Nanobody substitutions against a Geobacteraceae response regulator receiver protein

The target is a response regulator receiver protein from Geobacteraceae.

Target sequence: MKKQRILVIDDDQTITTLLEGILEWAGFEVCLAGNAAEANKYIWDGVKPALIILDVMMPFLSGEKVAEIYKSNEATRDIPILYASAKSEGELQALVELTGACGYLQKPFGASRVVAAVRKILG

Starting nanobody, numbered sequentially along the chain rather than by an antibody scheme: QLQLVESGGGLVQAGGSMRLSCAASGTITPDIMGWHRQAPGKQRELVAKIEDGRTDYDDSVKGRFTISRDNTKNTVYLQMNSLKVEDTAVYYCAAFYYSSGIREYWGQGTQVTVSS

Every structure and binding outcome described here is a computed prediction, not a measurement.

Step 1. Q: What does Gly101Tyr in the binder's CDR3 do? A: It is predicted to impair binding relative to the reference, the best design so far, which at this point is the starting nanobody. Gly101 only grazes target Asn40 and Trp44, and with tyrosine the binder cannot be placed reliably. A large ring may not fit so close to this target helix. Glycine stays.

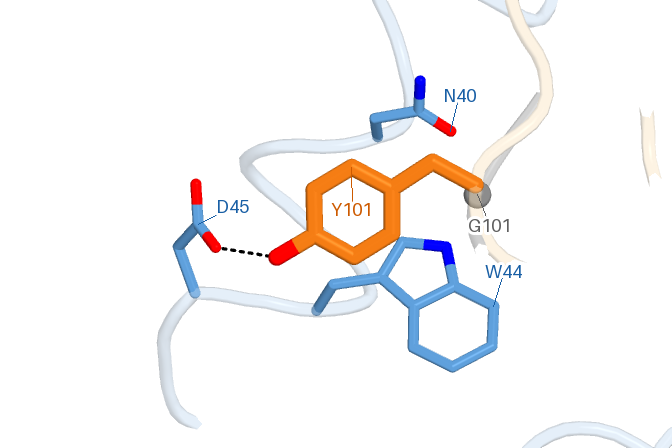
Gly101Tyr beside target Asn40, Trp44 and Asp45, with the old residue in gray, the new side chain in orange and the target's residues in blue. In every panel, a dashed line is a polar contact in that particular model; the description keeps to bonds found in a majority of the models.

Step 2. Q: How does Glu104Ser in CDR3 fare? A: Predicted binding weakens, so the reference stands. Glu104 rests against target Ala37, whereas the serine variant has no dependable bound arrangement. Serine may be too short to reach the same spot.

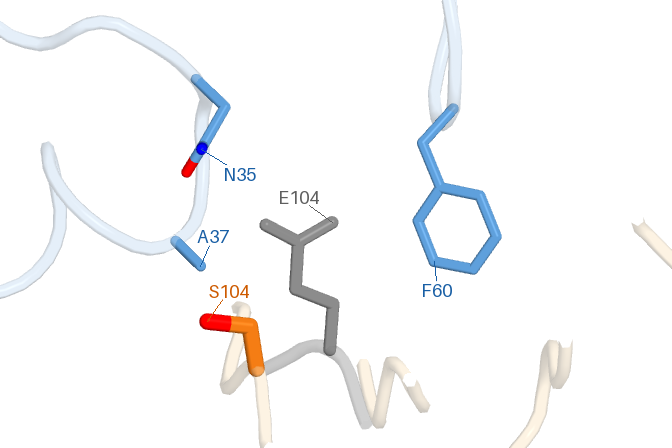
Glu104Ser with target Asn35, Ala37 and Phe60.

Step 3. Q: What follows from Ile102Ala in CDR3? A: This substitution is predicted to impair binding and is dropped. Ile102 nestles among target Ala36, Val66, Ile69 and Tyr70, and its backbone hydrogen-bonds to target Asn40. With alanine the binder's position is uncertain, probably because a methyl group leaves much of this hydrophobic patch uncovered.

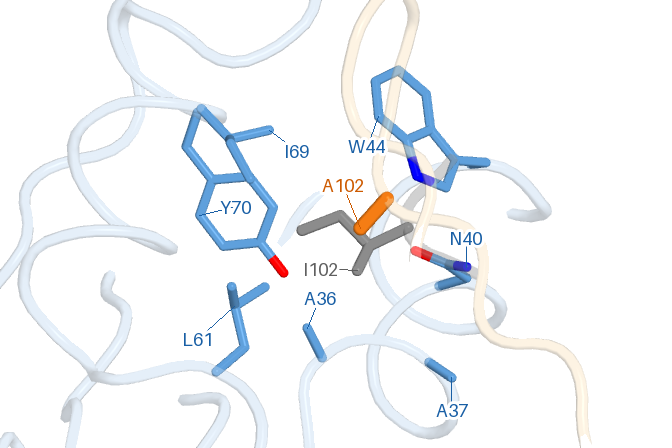
Ile102Ala among target Ala36, Asn40, Leu61, Ile69 and Tyr70.

Step 4. Q: What is the effect of Glu51Gln in CDR2? A: Binding is expected to suffer, and glutamate is retained. Glu51 forms a salt bridge with target Lys65. Glutamine is similar in size but uncharged, and the variant gives no trustworthy complex. Losing the charge pair may matter in this particular reference, though that does not establish a general need for an acid here.

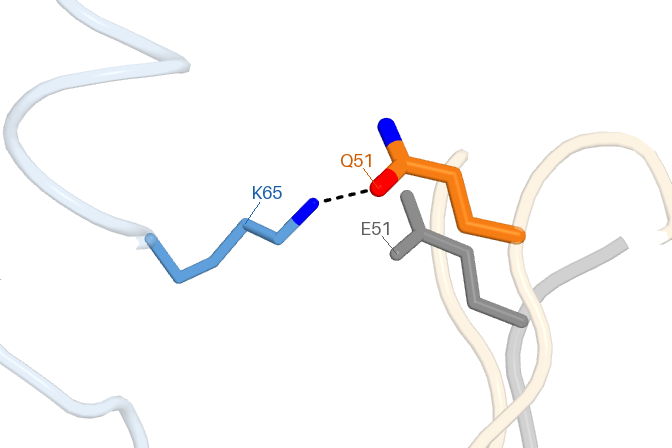
Glu51Gln near target Lys65.

Step 5. Q: What about Glu51Tyr at the same position? A: Tyrosine is also predicted to impair binding and is set aside. A bulky, neutral ring cannot reproduce the salt bridge to target Lys65. What it does instead is unknown, since the modelled binder settles into no clear orientation.

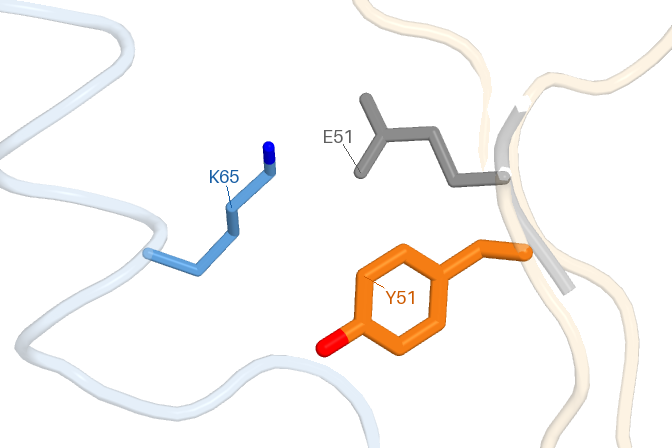
Glu51Tyr near target Lys65.

Step 6. Q: How does the design respond to Phe96Glu in CDR3? A: Its predicted binding is impaired, leaving the reference unchanged. Phe96 lies against Phe60 and Leu61 in a target loop, and the glutamate variant cannot be positioned with confidence. Burying a charge against these nonpolar side chains is likely to be costly.

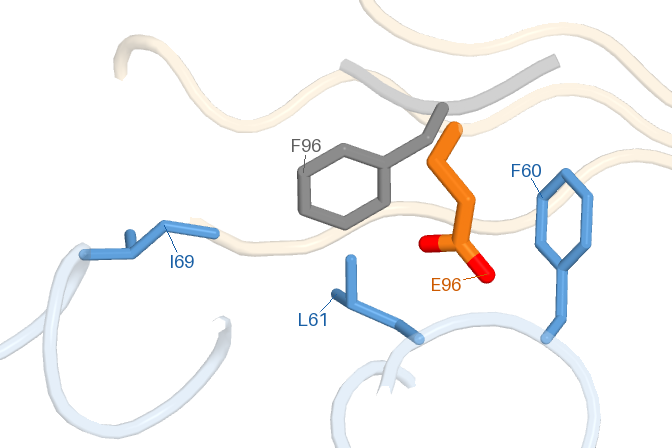
Phe96Glu with target Phe60, Leu61 and Ile69.

Step 7. Q: What about Phe96Leu at the same position? A: Leucine is predicted to improve binding. It keeps the contacts with target Phe60 and Leu61. Nearby, binder Ile32 now meets target Phe60, binder Leu46 meets target Pro59, and binder Lys49 hydrogen-bonds to that proline's backbone, while binder Trp106 loses touch with target Phe60. A smaller hydrophobic side chain may let the target loop settle more snugly against the nanobody. Leu96 enters the reference.

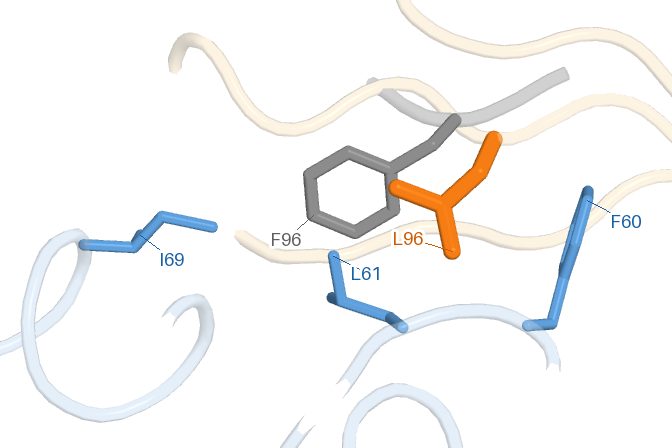
Phe96Leu with target Phe60, Leu61 and Ile69.

Step 8. Q: What does Gly101Ala in CDR3 do? A: Predicted binding improves. Where glycine only brushes target Asn40 and Trp44, alanine sits against the tryptophan. The site seems to have room for a methyl group, which adds nonpolar contact without the bulk of tyrosine. The reference now carries Leu96 and Ala101.

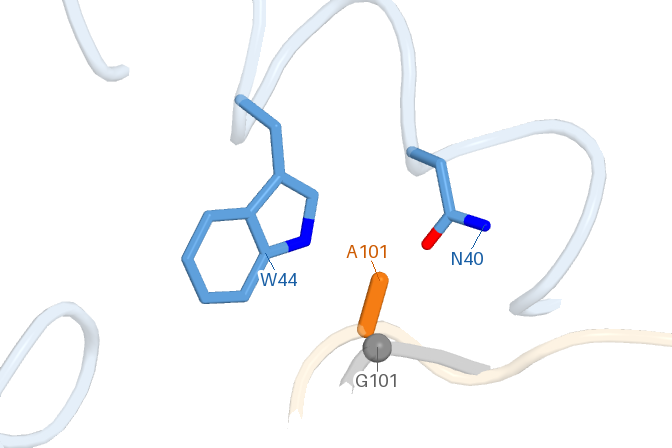
Gly101Ala beside target Asn40 and Trp44.

Step 9. Q: How does Gly34Gln in CDR1 fare? A: It is predicted to impair binding and is not kept. Gly34 scarcely reaches target Phe60, while glutamine presses against it and hydrogen-bonds to its backbone. Binder Ala101 also gains contact with target Asn40, and binder Trp106 with target Phe60. However, binder Ile32 and Leu46 both lose target Phe60, and Leu46 loses target Pro59 too. The longer side chain may displace packing that is worth more than the new hydrogen bond.

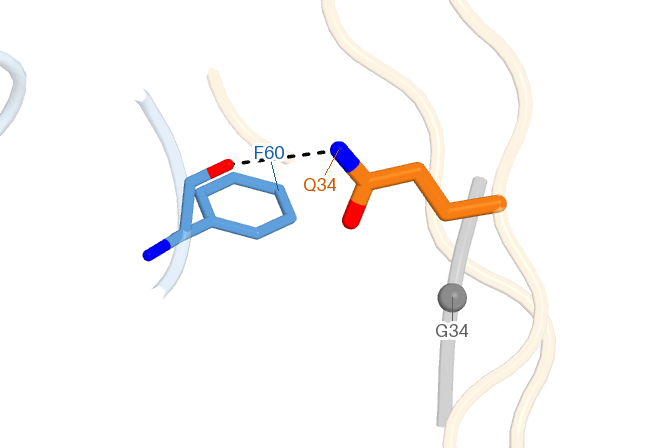
Gly34Gln beside target Phe60.

Step 10. Q: What follows from Tyr98Ser in CDR3? A: Binding is predicted to be greatly impaired, so tyrosine stays. In the reference, Tyr98 lies along target Lys65 and Ile69, but serine reaches only Ile69. The broad ring probably covers a stretch of this helix that a short polar side chain cannot.

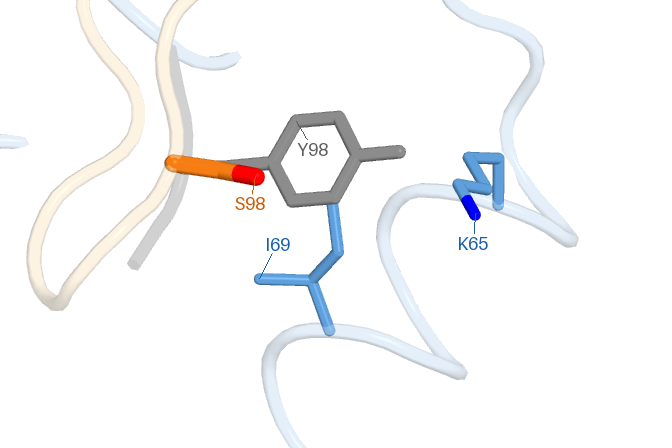
Tyr98Ser with target Lys65 and Ile69.

Step 11. Q: What is the effect of Gly34Ala in CDR1? A: Predicted binding is about the same. Alanine makes fuller contact with target Phe60 than glycine does, and binder Trp106 regains that residue. In exchange, binder Lys49 loses both its contact with target Phe60 and its hydrogen bond to the backbone of target Pro59. The gains and losses appear to cancel, and the reference keeps Gly34.

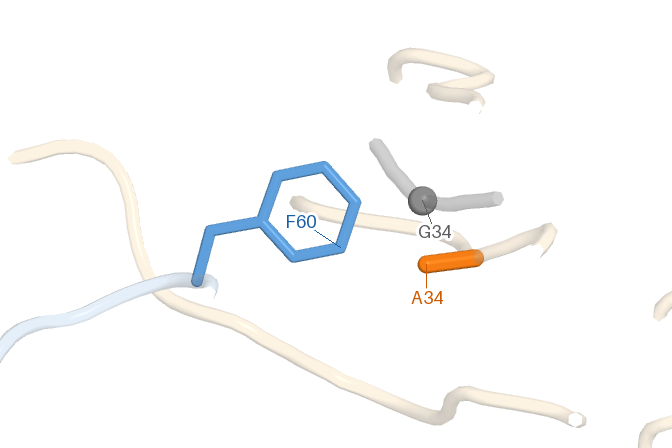
Gly34Ala beside target Phe60.

Step 12. Q: What does Glu104Met in CDR3 do? A: Methionine is predicted to impair binding and is dropped. It lies against target Phe60, giving up glutamate's contact with target Ala37. Together with the serine result, this suggests that glutamate's placement or charge suits the site, although the contacts show no salt bridge.

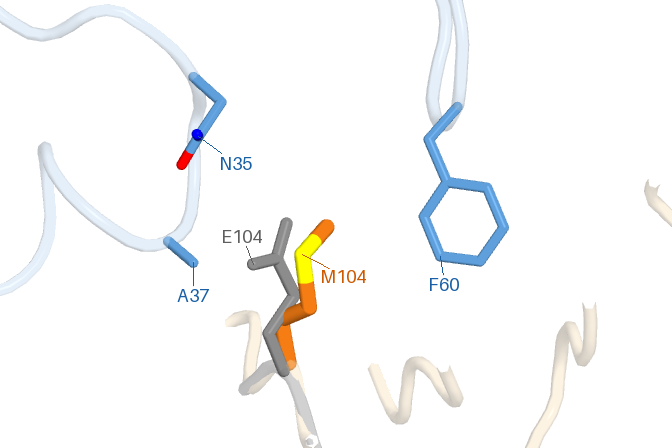
Glu104Met with target Asn35, Ala37 and Phe60.

Step 13. Q: How does the design respond to Ser100Thr in CDR3? A: The substitution is predicted to leave binding essentially unchanged, and serine remains. Both side chains merely skim target Trp44 and Asn73, so threonine's extra methyl group presumably has little to engage.

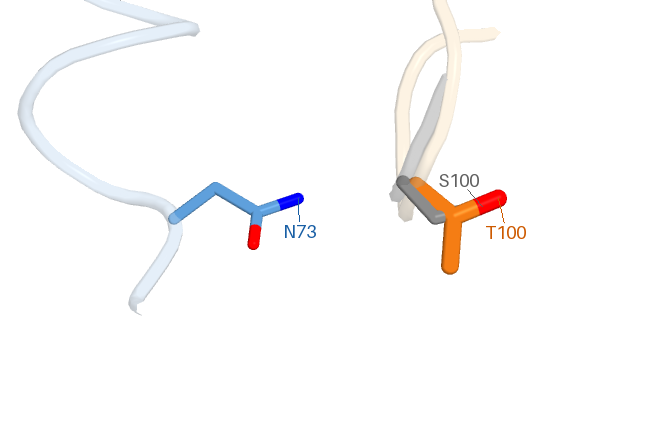
Ser100Thr near target Asn73.

Step 14. Q: What follows from Glu51Arg in CDR2? A: Arginine is predicted to improve binding and joins the reference. The salt bridge with target Lys65 gives way to a positive charge close to that lysine, which would ordinarily be unfavorable. The contacts do not explain the gain, but the result suggests that this design can do without the Glu51 salt bridge.

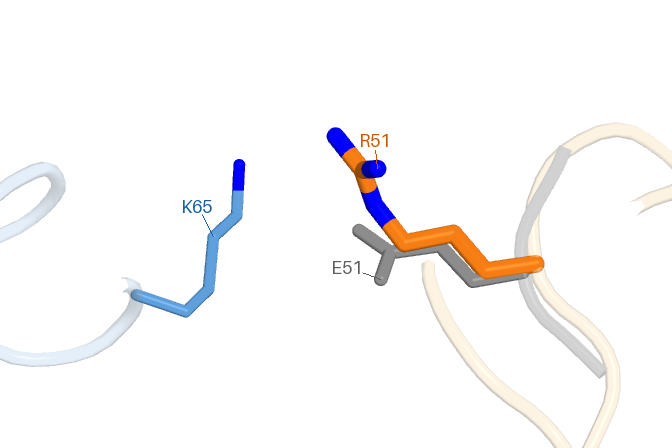
Glu51Arg near target Lys65.

Step 15. Q: What about Arg51Gly at the same position? A: Binding is predicted to improve further. Glycine has no lasting contact with the target, but arginine's charge beside target Lys65 is gone, and binder Asp52 now forms a salt bridge with that lysine. Less repulsion, along with more room or backbone freedom, may allow the neighboring acid to pair up. The reference now carries Gly51, Leu96 and Ala101.

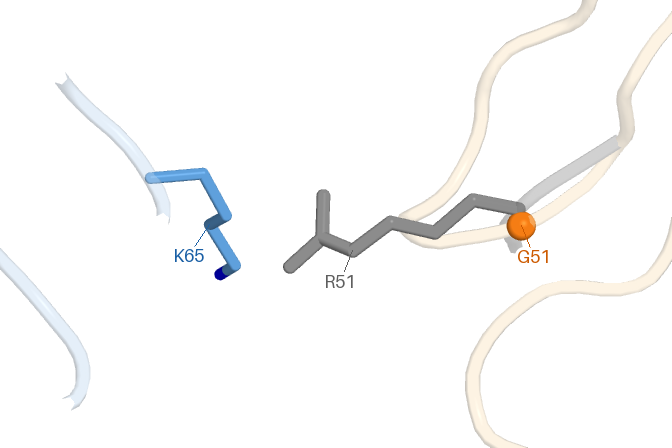
Arg51Gly near target Lys65.

Step 16. Q: What does Leu96Phe, restoring the starting residue in CDR3, do? A: It is predicted to impair binding severely, so leucine stays. Leu96 fits against target Phe60 and Leu61, whereas phenylalanine leaves the complex poorly defined. This agrees with step 7 and suggests that size and shape matter here as well as hydrophobicity.

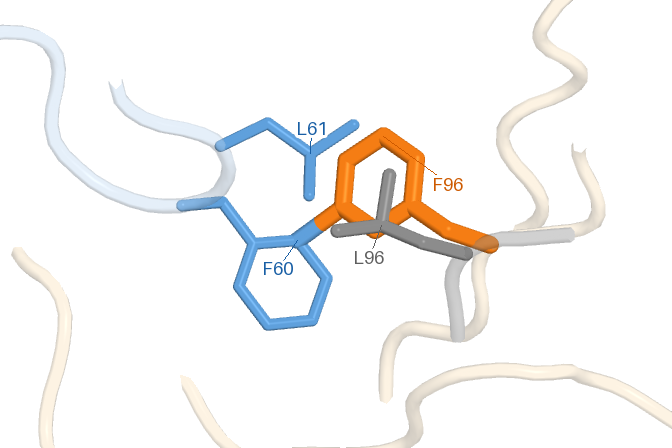
Leu96Phe with target Phe60 and Leu61.

Step 17. Q: How does Ala101Gly, another return to the starting CDR3 sequence, fare? A: Predicted binding falls sharply, and alanine is retained. Its packing against target Trp44 is replaced by glancing contact with target Asn40 and Trp44. The methyl group probably matters for that packing, and glycine may also make the binder's loop more flexible.

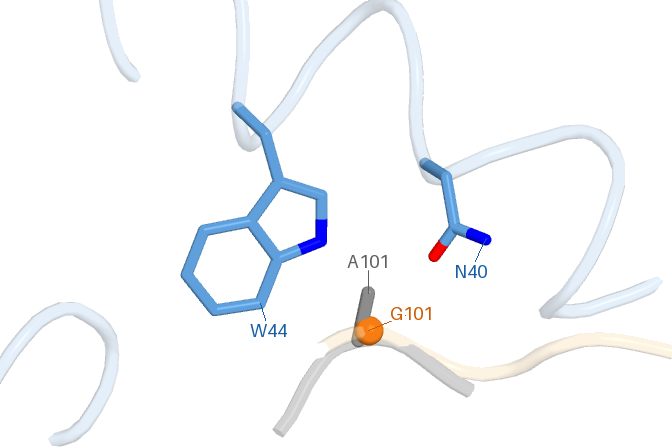
Ala101Gly beside target Asn40 and Trp44.

Step 18. Q: What is the effect of Ile102Ala in the current reference? A: A large loss of binding is predicted, and isoleucine stays. This CDR3 residue now contacts target Ala36, Leu61, Val66, Ile69 and Tyr70, with its backbone hydrogen-bonded to target Asn40. As in step 3, the alanine variant has no reliable placement. The gains elsewhere apparently cannot make up for leaving this patch unfilled.

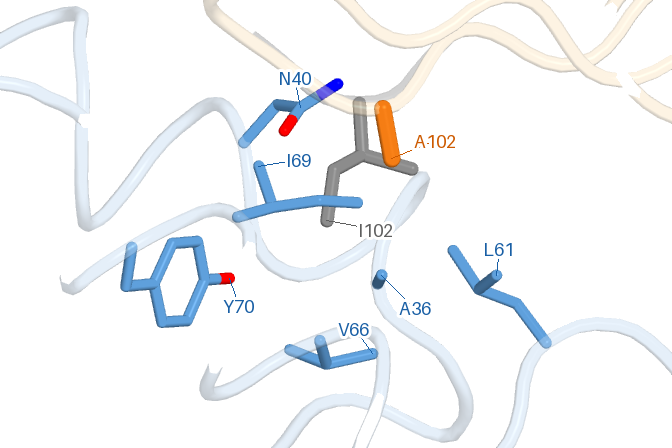
Ile102Ala among target Ala36, Asn40, Leu61, Val66, Ile69 and Tyr70.

Step 19. Q: What does Gly34Gln in CDR1 do in the current reference? A: It is predicted to impair binding greatly and is not carried forward. Gly34 lies just within reach of target Phe60, and this time glutamine leaves the binder's orientation unresolved. Crowding of the target loop is a plausible cause, consistent with step 9 and with the tolerance of the smaller alanine.

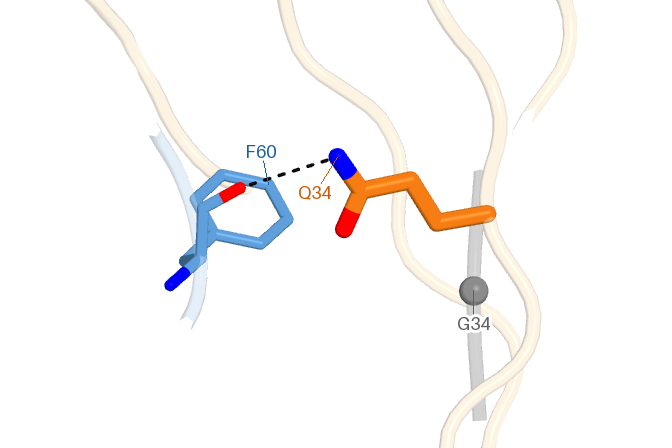
Gly34Gln beside target Phe60.

The best design overall is the reference from step 15, which differs from the start by Glu51Gly, Phe96Leu and Gly101Ala. It is predicted to bind far better than the starting nanobody, and its interface is modelled with moderate confidence.

Final sequence: QLQLVESGGGLVQAGGSMRLSCAASGTITPDIMGWHRQAPGKQRELVAKIGDGRTDYDDSVKGRFTISRDNTKNTVYLQMNSLKVEDTAVYYCAALYYSSAIREYWGQGTQVTVSS

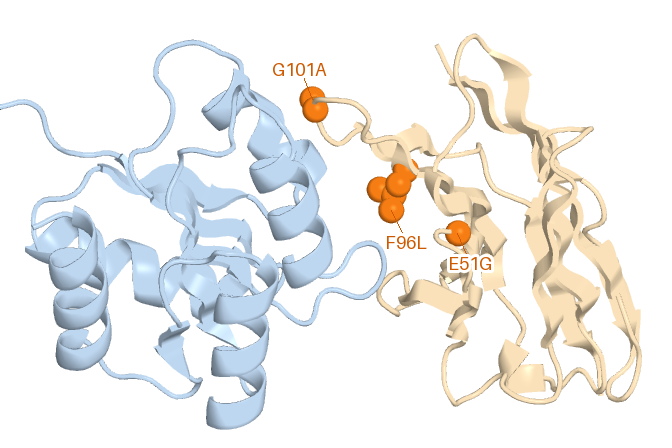
The whole final complex, with the target in pale blue, the binder in pale orange and the side chains that differ from the start as orange spheres.

Against this target, the predictions favor closely fitted nonpolar contact between CDR3 and the target's helices. Binder position 102 needs a substantial hydrophobic side chain, here isoleucine, to cover target Ala36, Leu61, Val66, Ile69 and Tyr70. Tyrosine at binder position 98 spans target Lys65 and Ile69, and alanine at 101 suits target Trp44 better than glycine or tyrosine. At binder position 104, beside target Ala37, glutamate is preferred to serine or methionine.

Around the target loop of Pro59, Phe60 and Leu61, the predictions favor leucine at binder position 96 and glycine or alanine at 34. In the final model, binder Ile32, His36, Leu46, Lys49 and Ala94 also gather around target Phe60, with Lys49 hydrogen-bonding to the loop's backbone. Near target Lys65, the favored arrangement is glycine at binder position 51, with binder Asp52 supplying the salt bridge.

The changes to avoid, according to these predictions, are cutting binder positions 98 or 102 down to small residues, putting an acid or a phenyl ring at 96, and adding a large side chain at 34 or 101. A new contact is best judged together with the neighboring contacts it displaces.